Mutating a three-helix minibinder against a pentapeptide repeat protein

The target is a pentapeptide repeat-containing protein from an unclassified Gemella, possibly a single domain of it: MSQTELNEMIEKHRLWLNNEVGGVRLNLSGAYLSDADLRYANLSDANLSDANLRYANLRNADLNYANLRYVKAIAFIEYMAKDYDEKH

The starting design is a 94-residue minibinder: SKEIEEELEEINELIEKLIRKSKDVPSALALASIQTMTKELVTSGLPKKEKEKIFKEFEKAMKKIVDMLFPEKTKKKIDKIFKKARKLIKKLPN

Here is the predicted structure of the unmutated complex.
């Protein structure tokens, strides 16, 4: 999935959240989103189950009530563990 | 087995309860990663001793992250979830 396609789906999701014409609830189940730019995205109530989110940029995204079951984010965990060791 | 699947589902539901209360992306992703690692080990073809070793190393790394992200009350709940996951992995066939 290209970033352009992802952005279009996120915009339709925003419309769906606001009950606007053309709205489509975001379903990214199993999607390959590694290195995706998701900054400031409203992903609330989205289905992200089994998605690959390694190295995705989720700064200031909203994941409230999103389905995150079995997401692949292990690289994020390794980065956070390294950061902890440097500070402690 | 049906018992293994039921215990995995119980672990998943406990984690999802904590995710719904989380305030930020790092917290939600850390919790979801516990679901992913547990499921991957349950479904892998690795020897049970290797699965236990991998989970122990994962738990050690996660403890550092949990310490950074969560208050003591939530850390206790996460510790209980780790205990359930360890017990489940020990029940797996060789």
């Amino acid at each position: 999935m290209s970033q352009t396609e992802l952005n279009e789906m996120i915009e339709k999701h925003r419309l769906w959240l606001n009950n606007e014409v053309g709205g489509v609830r975001l379903n990214l189940s199993g999607a390959y989103l590694s290195d995706a730019d998701l900054r400031y995205a409203n992903l609330s109530d989205a289905n992200l189950s089994d998605a690959n989110l390694r190295y995705a940029n989720l700064r200031n995204a909203d994941l409230n009530y999103a389905n995150l079951r079995y997401v692949k984010a292990i690289a994020f965990i390794e980065y956070m563990a390294k950061d902890y060791d440097e500070k402690h | 087995s049906k018992e293994i699947e039921e215990e995995l589902e119980e672990i998943n539901e406990l984690i999802e309860k904590l995710i719904r209360k989380s305030k930020d992306v790092p917290s939600a992703l850390a919790l979801a990663s516990i679901q992913t690692m547990t499921k991957e080990l349950v479904t892998s073809g690795l020897p049970k001793k290797e699965k236990e070793k991998i989970f122990k190393e994962f738990e050690k790394a996660m403890k550092k992250i949990v310490d950074m992200l969560f208050p003591e009350k939530t850390k206790k709940k996460i510790d209980k979830i780790f205990k359930k996951a360890r017990k489940l992995i020990k029940k797996l066939p060789n």

The site combines target loops, bearing Leu58, Leu63, Arg69 and Tyr70, with a helical stretch from Ile74 to Lys87. The binder's first helix met Arg69 and Tyr70, its second ran across the loops to Phe76 and Ile77, and its third lay along the helical stretch. Every structure and outcome here was predicted, and nothing was measured. All mutations are in the binder, and each step was compared with the current lead, initially the starting design.

The first step changed glutamate 16 to lysine. Glu16 had formed a salt bridge with the target's Arg69. The prediction was a large regression from the current lead, with no reliable binding pose. Reversing the charge probably turned attraction to the arginine into repulsion.

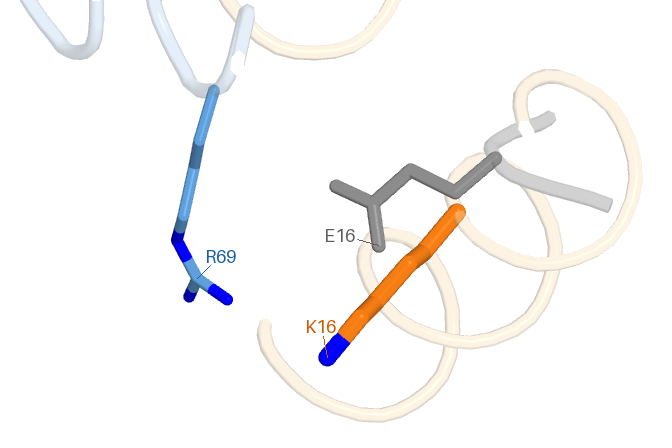
Glutamate 16 to lysine beside Arg69, with the old side chain gray, the new one orange and target residues blue. Only one of the repeated predictions is pictured each time, with dashes for its possible hydrogen bonds; the discussion ignores those that don't recur across predictions.

Step two changed serine 33, which rested against the target's Ile77, to isoleucine. The computed outcome was strongly negative for binding, and the complex could not be modelled with confidence. A hydrophobic partner for Ile77 sounds reasonable, but there may be too little room for a larger, branched side chain.

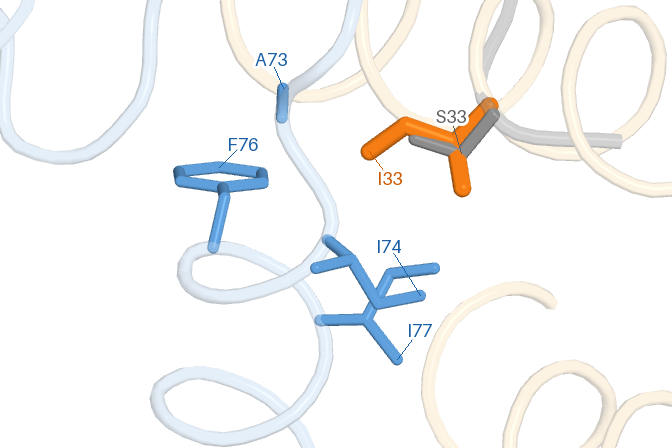
Serine 33 to isoleucine, with the target's Ala73, Ile74, Phe76 and Ile77.

Step three combined glutamate 13 to glutamine, leucine 29 to methionine, serine 33 to arginine and glutamate 40 to leucine. On the target, Leu29 had packed against Ala73 and Phe76, and Ser33 against Ile77, while Glu13 and Glu40 only grazed Arg69 and Lys72, respectively. The set was expected to weaken the complex greatly. No dependable pose emerged; crowding at position 33 is one possible cause.

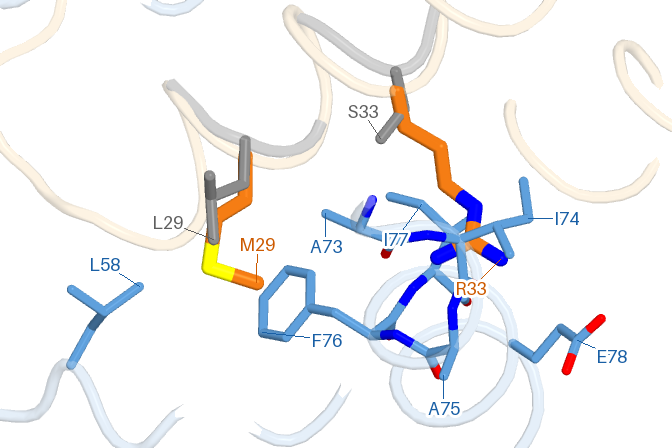
Serine 33 to arginine and leucine 29 to methionine, laid onto the earlier design's pose near the target's Ala73, Phe76 and Ile77.

Step four changed alanine 28 to methionine, methionine 37 to arginine, lysine 39 to histidine and methionine 68 to tyrosine. Ala28 had brushed the target's Leu68 and Met37 its Ile74, while Lys39 lay against Tyr70 and Met68 against Tyr84. The result was a predicted improvement, and this became the current lead.

Met28 now reached the target's Leu63 and Asn64, and His39 and Tyr68 took over the contacts with Tyr70 and Tyr84. Arg37 had no stable partner, and Ser33 lost touch with Ile77. Longer hydrophobic reach and ring-against-ring packing could both have helped, but no mutation can be credited alone.

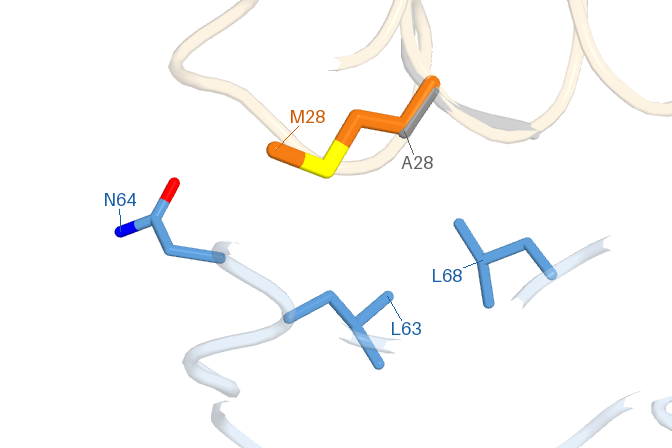
Alanine 28 to methionine, with the target's Leu63, Asn64 and Leu68.

Step five changed glutamate 9 to arginine, asparagine 12 to lysine, lysine 23 to glutamate and histidine 39 to leucine. Glu9 had a salt bridge to the target's Arg69, and Asn12 packed against Arg69 and Tyr70, hydrogen bonding to the latter. His39 also touched Tyr70, while Lys23, in a loop, had no lasting contact. Computed binding fell far below the current lead, leaving no credible pose. Added positive charge around Arg69 is a likely contributor.

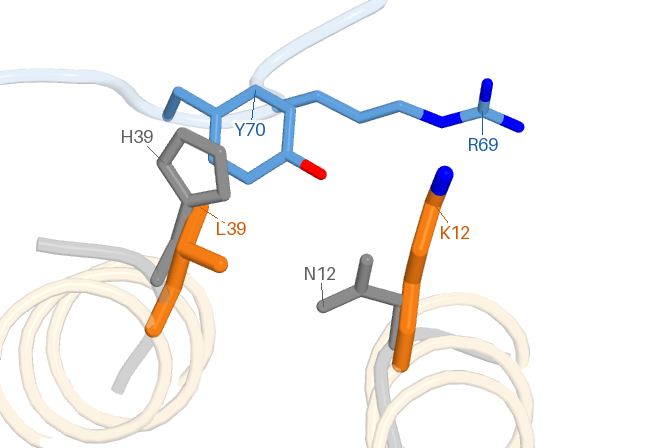
Asparagine 12 to lysine and histidine 39 to leucine, with the target's Arg69 and Tyr70.

Step six changed glutamate 16 to aspartate, alanine 30 to lysine, glutamine 35 to asparagine and tyrosine 68 to valine. On the target, Glu16 had paired with Arg69, Ala30 skimmed Ile77, Gln35 met Arg69 and Tyr70, and Tyr68 met Tyr84. A much weaker complex was expected.

Lys30 packed against Ile77 and Val68 kept Tyr84, but Asp16 lost the salt bridge, Asn35 held only Tyr70, and the binder's Asn12 let go of that tyrosine. Aspartate and asparagine are each a carbon shorter than the residues they replaced, which suggests that reach matters around Arg69.

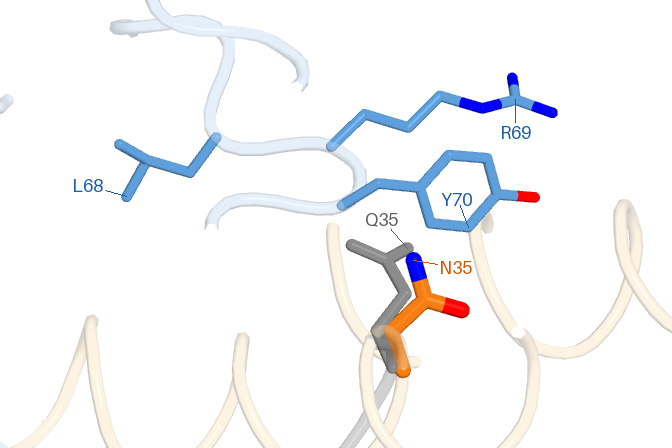
Glutamine 35 to asparagine, with the target's Leu68, Arg69 and Tyr70.

Step seven changed asparagine 12 to threonine, methionine 28 to leucine, leucine 29 to valine and aspartate 67 to asparagine. Asn12 had engaged the target's Arg69 and Tyr70, Met28 its Leu63 and Asn64, and Leu29 its Ala73 and Phe76; Asp67 had no regular partner. This was a large predicted regression, without a trustworthy pose. Shortening several contacting side chains together may have loosened the fit.

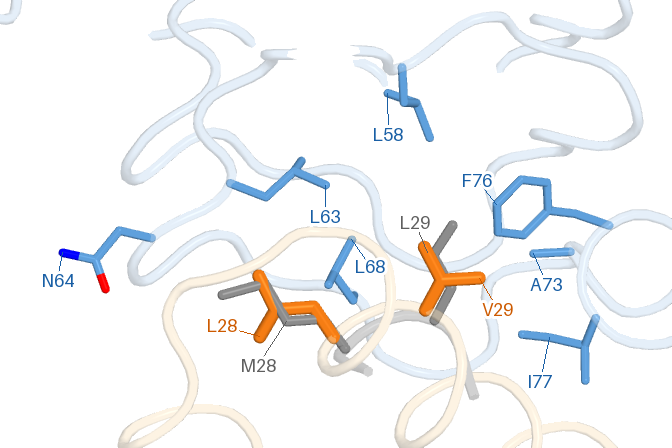
Leucine 29 to valine and methionine 28 to leucine, near the target's Leu63, Asn64, Ala73 and Phe76.

Step eight changed only asparagine 12 to aspartate, at the position touching the target's Arg69 and hydrogen bonding to its Tyr70. The computed effect on binding was negative. Asp12 kept the same packing and hydrogen bond, so the contacts do not explain the decline. Perhaps a charged group is costlier to shield from water here than a neutral amide.

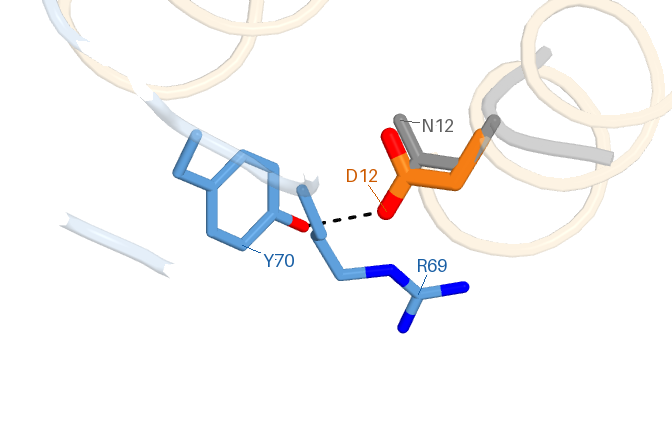
Asparagine 12 to aspartate, with the target's Arg69 and Tyr70.

Step nine changed glutamate 9 to leucine, alanine 32 to isoleucine, methionine 62 to threonine and lysine 64 to glutamate. Glu9 had paired with the target's Arg69 and Ala32 lightly touched its Leu68 and Val71, while Met62 and Lys64 made no consistent contact in the current lead. The mutations were expected to weaken the complex severely, and the pose became uncertain. Removing the acid and adding bulk at position 32 are both plausible causes.

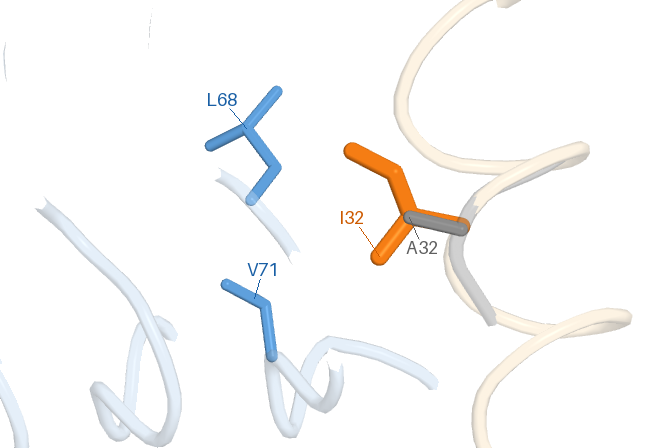
Alanine 32 to isoleucine, with the target's Leu68 and Val71.

Step ten changed isoleucine 65, which in the current lead packed against the target's Ile77, to valine. Predicted binding improved, and the mutation was carried forward. Val65 touched Met80 and Ala81 as well as Ile77. Elsewhere, the binder's Ser33 regained Ile77, its Asp67 hydrogen bonded to Tyr84, and its Leu69 met Met80. Trimming a carbon seems to have let the third helix settle more snugly against the target.

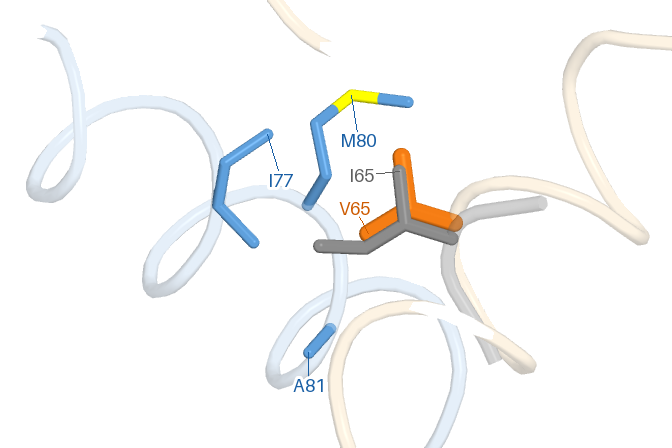
Isoleucine 65 to valine, with the target's Ile77, Met80 and Ala81.

Step eleven changed leucine 8 to proline, glutamate 13 to aspartate, alanine 61 to tryptophan and aspartate 67 to methionine. Leu8, Glu13 and Ala61 had grazed the target's Tyr70, Arg69 and Ala81, respectively, and Asp67 had hydrogen bonded to Tyr84. The computed outcome was sharply negative for binding.

Trp61 spread over the target's Ile74, Ile77 and Glu78, and the binder's Pro26 gained Met80. However, Met67 could not keep the hydrogen bond, and Ser33 lost Ile77. Proline may also have distorted the first helix, and the tryptophan may have acted as a wedge.

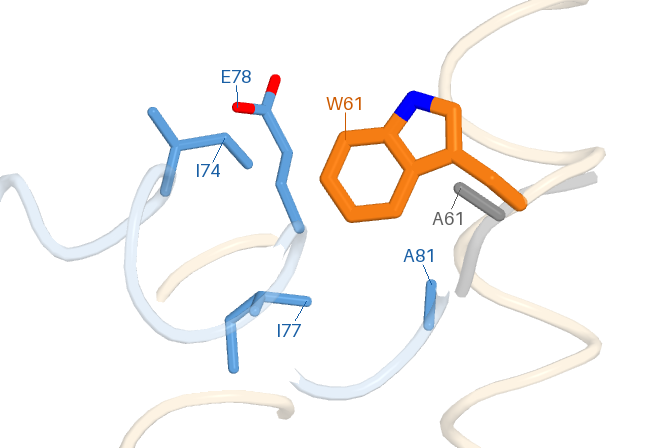
Alanine 61 to tryptophan, with the target's Ile74, Ile77, Glu78 and Ala81.

Step twelve changed asparagine 12 to leucine, proline 26 to phenylalanine, serine 33 to asparagine and histidine 39 to tyrosine. On the target, Asn12 had contacted Arg69 and Tyr70, Pro26 Phe76, Ser33 Ile77 and His39 Tyr70. The complex was expected to be far weaker, and no convincing pose was found. Leucine cannot make asparagine's side-chain hydrogen bond, and position 33 may again have been overfilled.

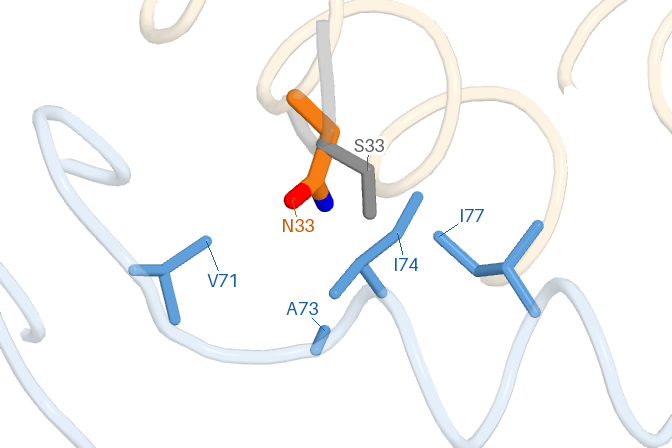
Serine 33 to asparagine, with the target's Val71, Ala73, Ile74 and Ile77.

Step thirteen changed leucine 8 to isoleucine, glutamate 9 to tyrosine, arginine 37 to asparagine and methionine 62 to arginine. Leu8 and Arg37 had brushed the target's Tyr70 and Ile74, respectively, Glu9 paired with Arg69, and Met62 now lay against Ile77. The prediction was a major regression with no reliable pose. Losing the acid while putting a charge beside hydrophobic Ile77 could account for it.

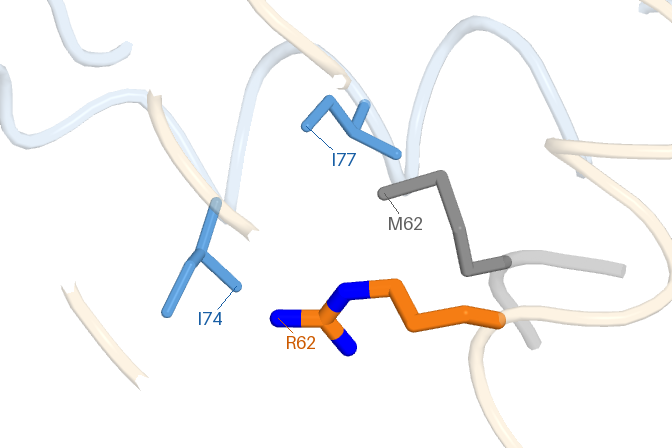
Methionine 62 to arginine, with the target's Ile74 and Ile77.

Step fourteen changed proline 26 to isoleucine, arginine 37 to lysine, methionine 62 to isoleucine and valine 65 to phenylalanine. Pro26 had met the target's Phe76, Arg37 skimmed Ile74, Met62 touched Ile77, and Val65 sat against Ile77, Met80 and Ala81. Computed binding was poorer than for the current lead.

Ile26 and Phe65 kept their predecessors' partners, but Lys37 and Ile62 had none that persisted. The binder's Ser33 lost Ile77 and its Asp67 lost Tyr84. A bulky ring at 65 may have undone the closer fit that valine allowed.

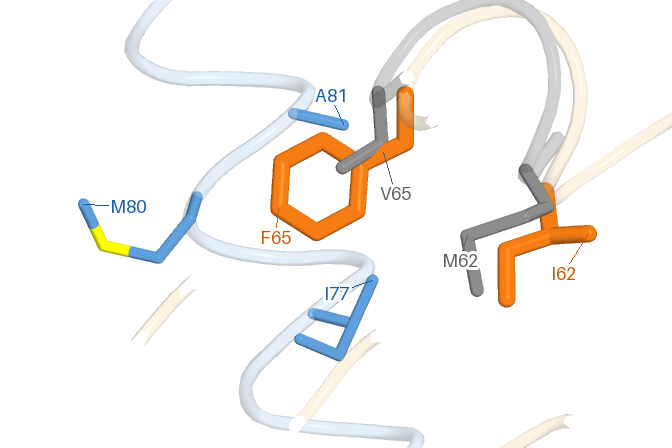
Valine 65 to phenylalanine and methionine 62 to isoleucine, with the target's Ile77, Met80 and Ala81.

Step fifteen changed asparagine 12 to glutamate, methionine 28 to lysine, alanine 30 to valine and phenylalanine 55 to leucine. Asn12 had engaged the target's Arg69 and Tyr70, Met28 packed against Leu63, and Ala30 grazed Ile77; Phe55 had no stable target contact. The set was expected to weaken the complex substantially.

Glu12 gained a salt bridge to Arg69 and kept Tyr70, to which His39 now also hydrogen bonded. Lys28 touched the target's Leu63 and Leu68, and Val30 its Ile77. But Gln35 lost Arg69 and Asp67 lost Tyr84. The contacts give no clear explanation, though a lysine among leucines may be costly.

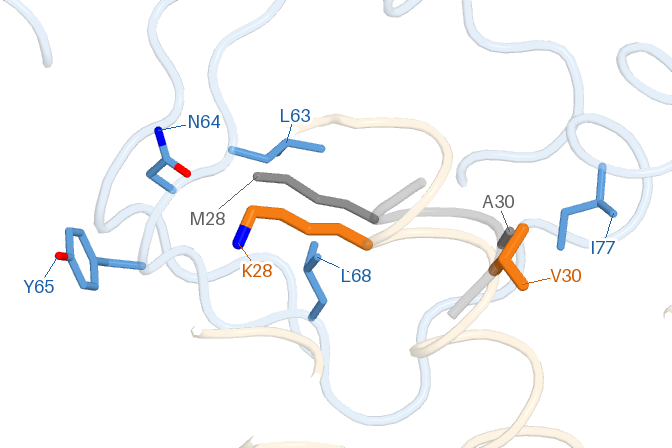
Methionine 28 to lysine and alanine 30 to valine, near the target's Leu63, Leu68 and Ile77.

Step sixteen changed glutamate 9 to valine, arginine 37 to lysine, lysine 64 to arginine and tyrosine 68 to phenylalanine. On the target, Glu9 had paired with Arg69, Arg37 brushed Ile74, Lys64 touched Tyr84 and formed a salt bridge with Asp85, and Tyr68 packed against Met80 and Tyr84. Predicted binding regressed steeply.

Arg64 preserved the salt bridge, but Val9 and Phe68 made no lasting contact. The binder's Asn12 also lost Arg69, Ser33 lost Ile77, and Asp67 lost its hydrogen bond. The interface probably loosened at both ends.

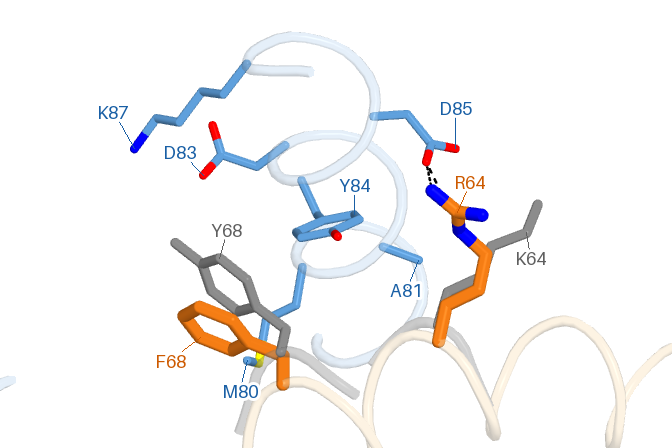
Lysine 64 to arginine and tyrosine 68 to phenylalanine, near the target's Met80, Tyr84 and Asp85.

The best design overall came from step ten, carrying Met28, Arg37, His39, Val65 and Tyr68. Its interface was confidently modelled, and its predicted binding was far better than the starting design's: SKEIEEELEEINELIEKLIRKSKDVPSMLALASIQTRTHELVTSGLPKKEKEKIFKEFEKAMKKVVDYLFPEKTKKKIDKIFKKARKLIKKLPN

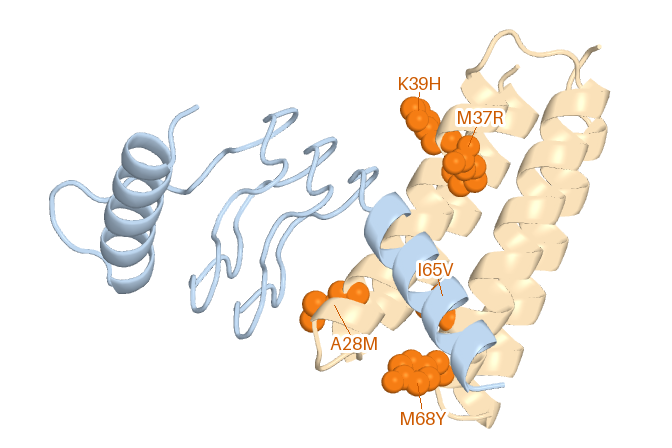
The final complex, with the target pale blue, the binder pale orange and side chains that differ from the start as orange spheres.

The predictions favor a binder that meets the target's Arg69 with glutamates at 9 and 16, and surrounds Tyr70 with neutral, polar Asn12, Gln35 and His39. Thr36, never mutated, adds a hydrogen bond to the backbone of the target's Val71. In the middle, the binder's Val25, Pro26, Met28, Leu29 and Met62 cover a hydrophobic surface including Leu58, Leu63, Phe76 and Ile77. Beside Ile77, the models prefer a small serine at 33 and a compact valine at 65. At the far end, the binder's Asp67 and Tyr68 hold Tyr84, and its Lys64 pairs with Asp85.

The predictions argue against positive charge facing Arg69, an acid at 12 and extra bulk at 33, each supported by a single mutation. More tentatively, because the evidence came from combined mutations, they discourage removing the acid at 9, shortening the side chains that reach Arg69, and placing large rings at 61 or 65.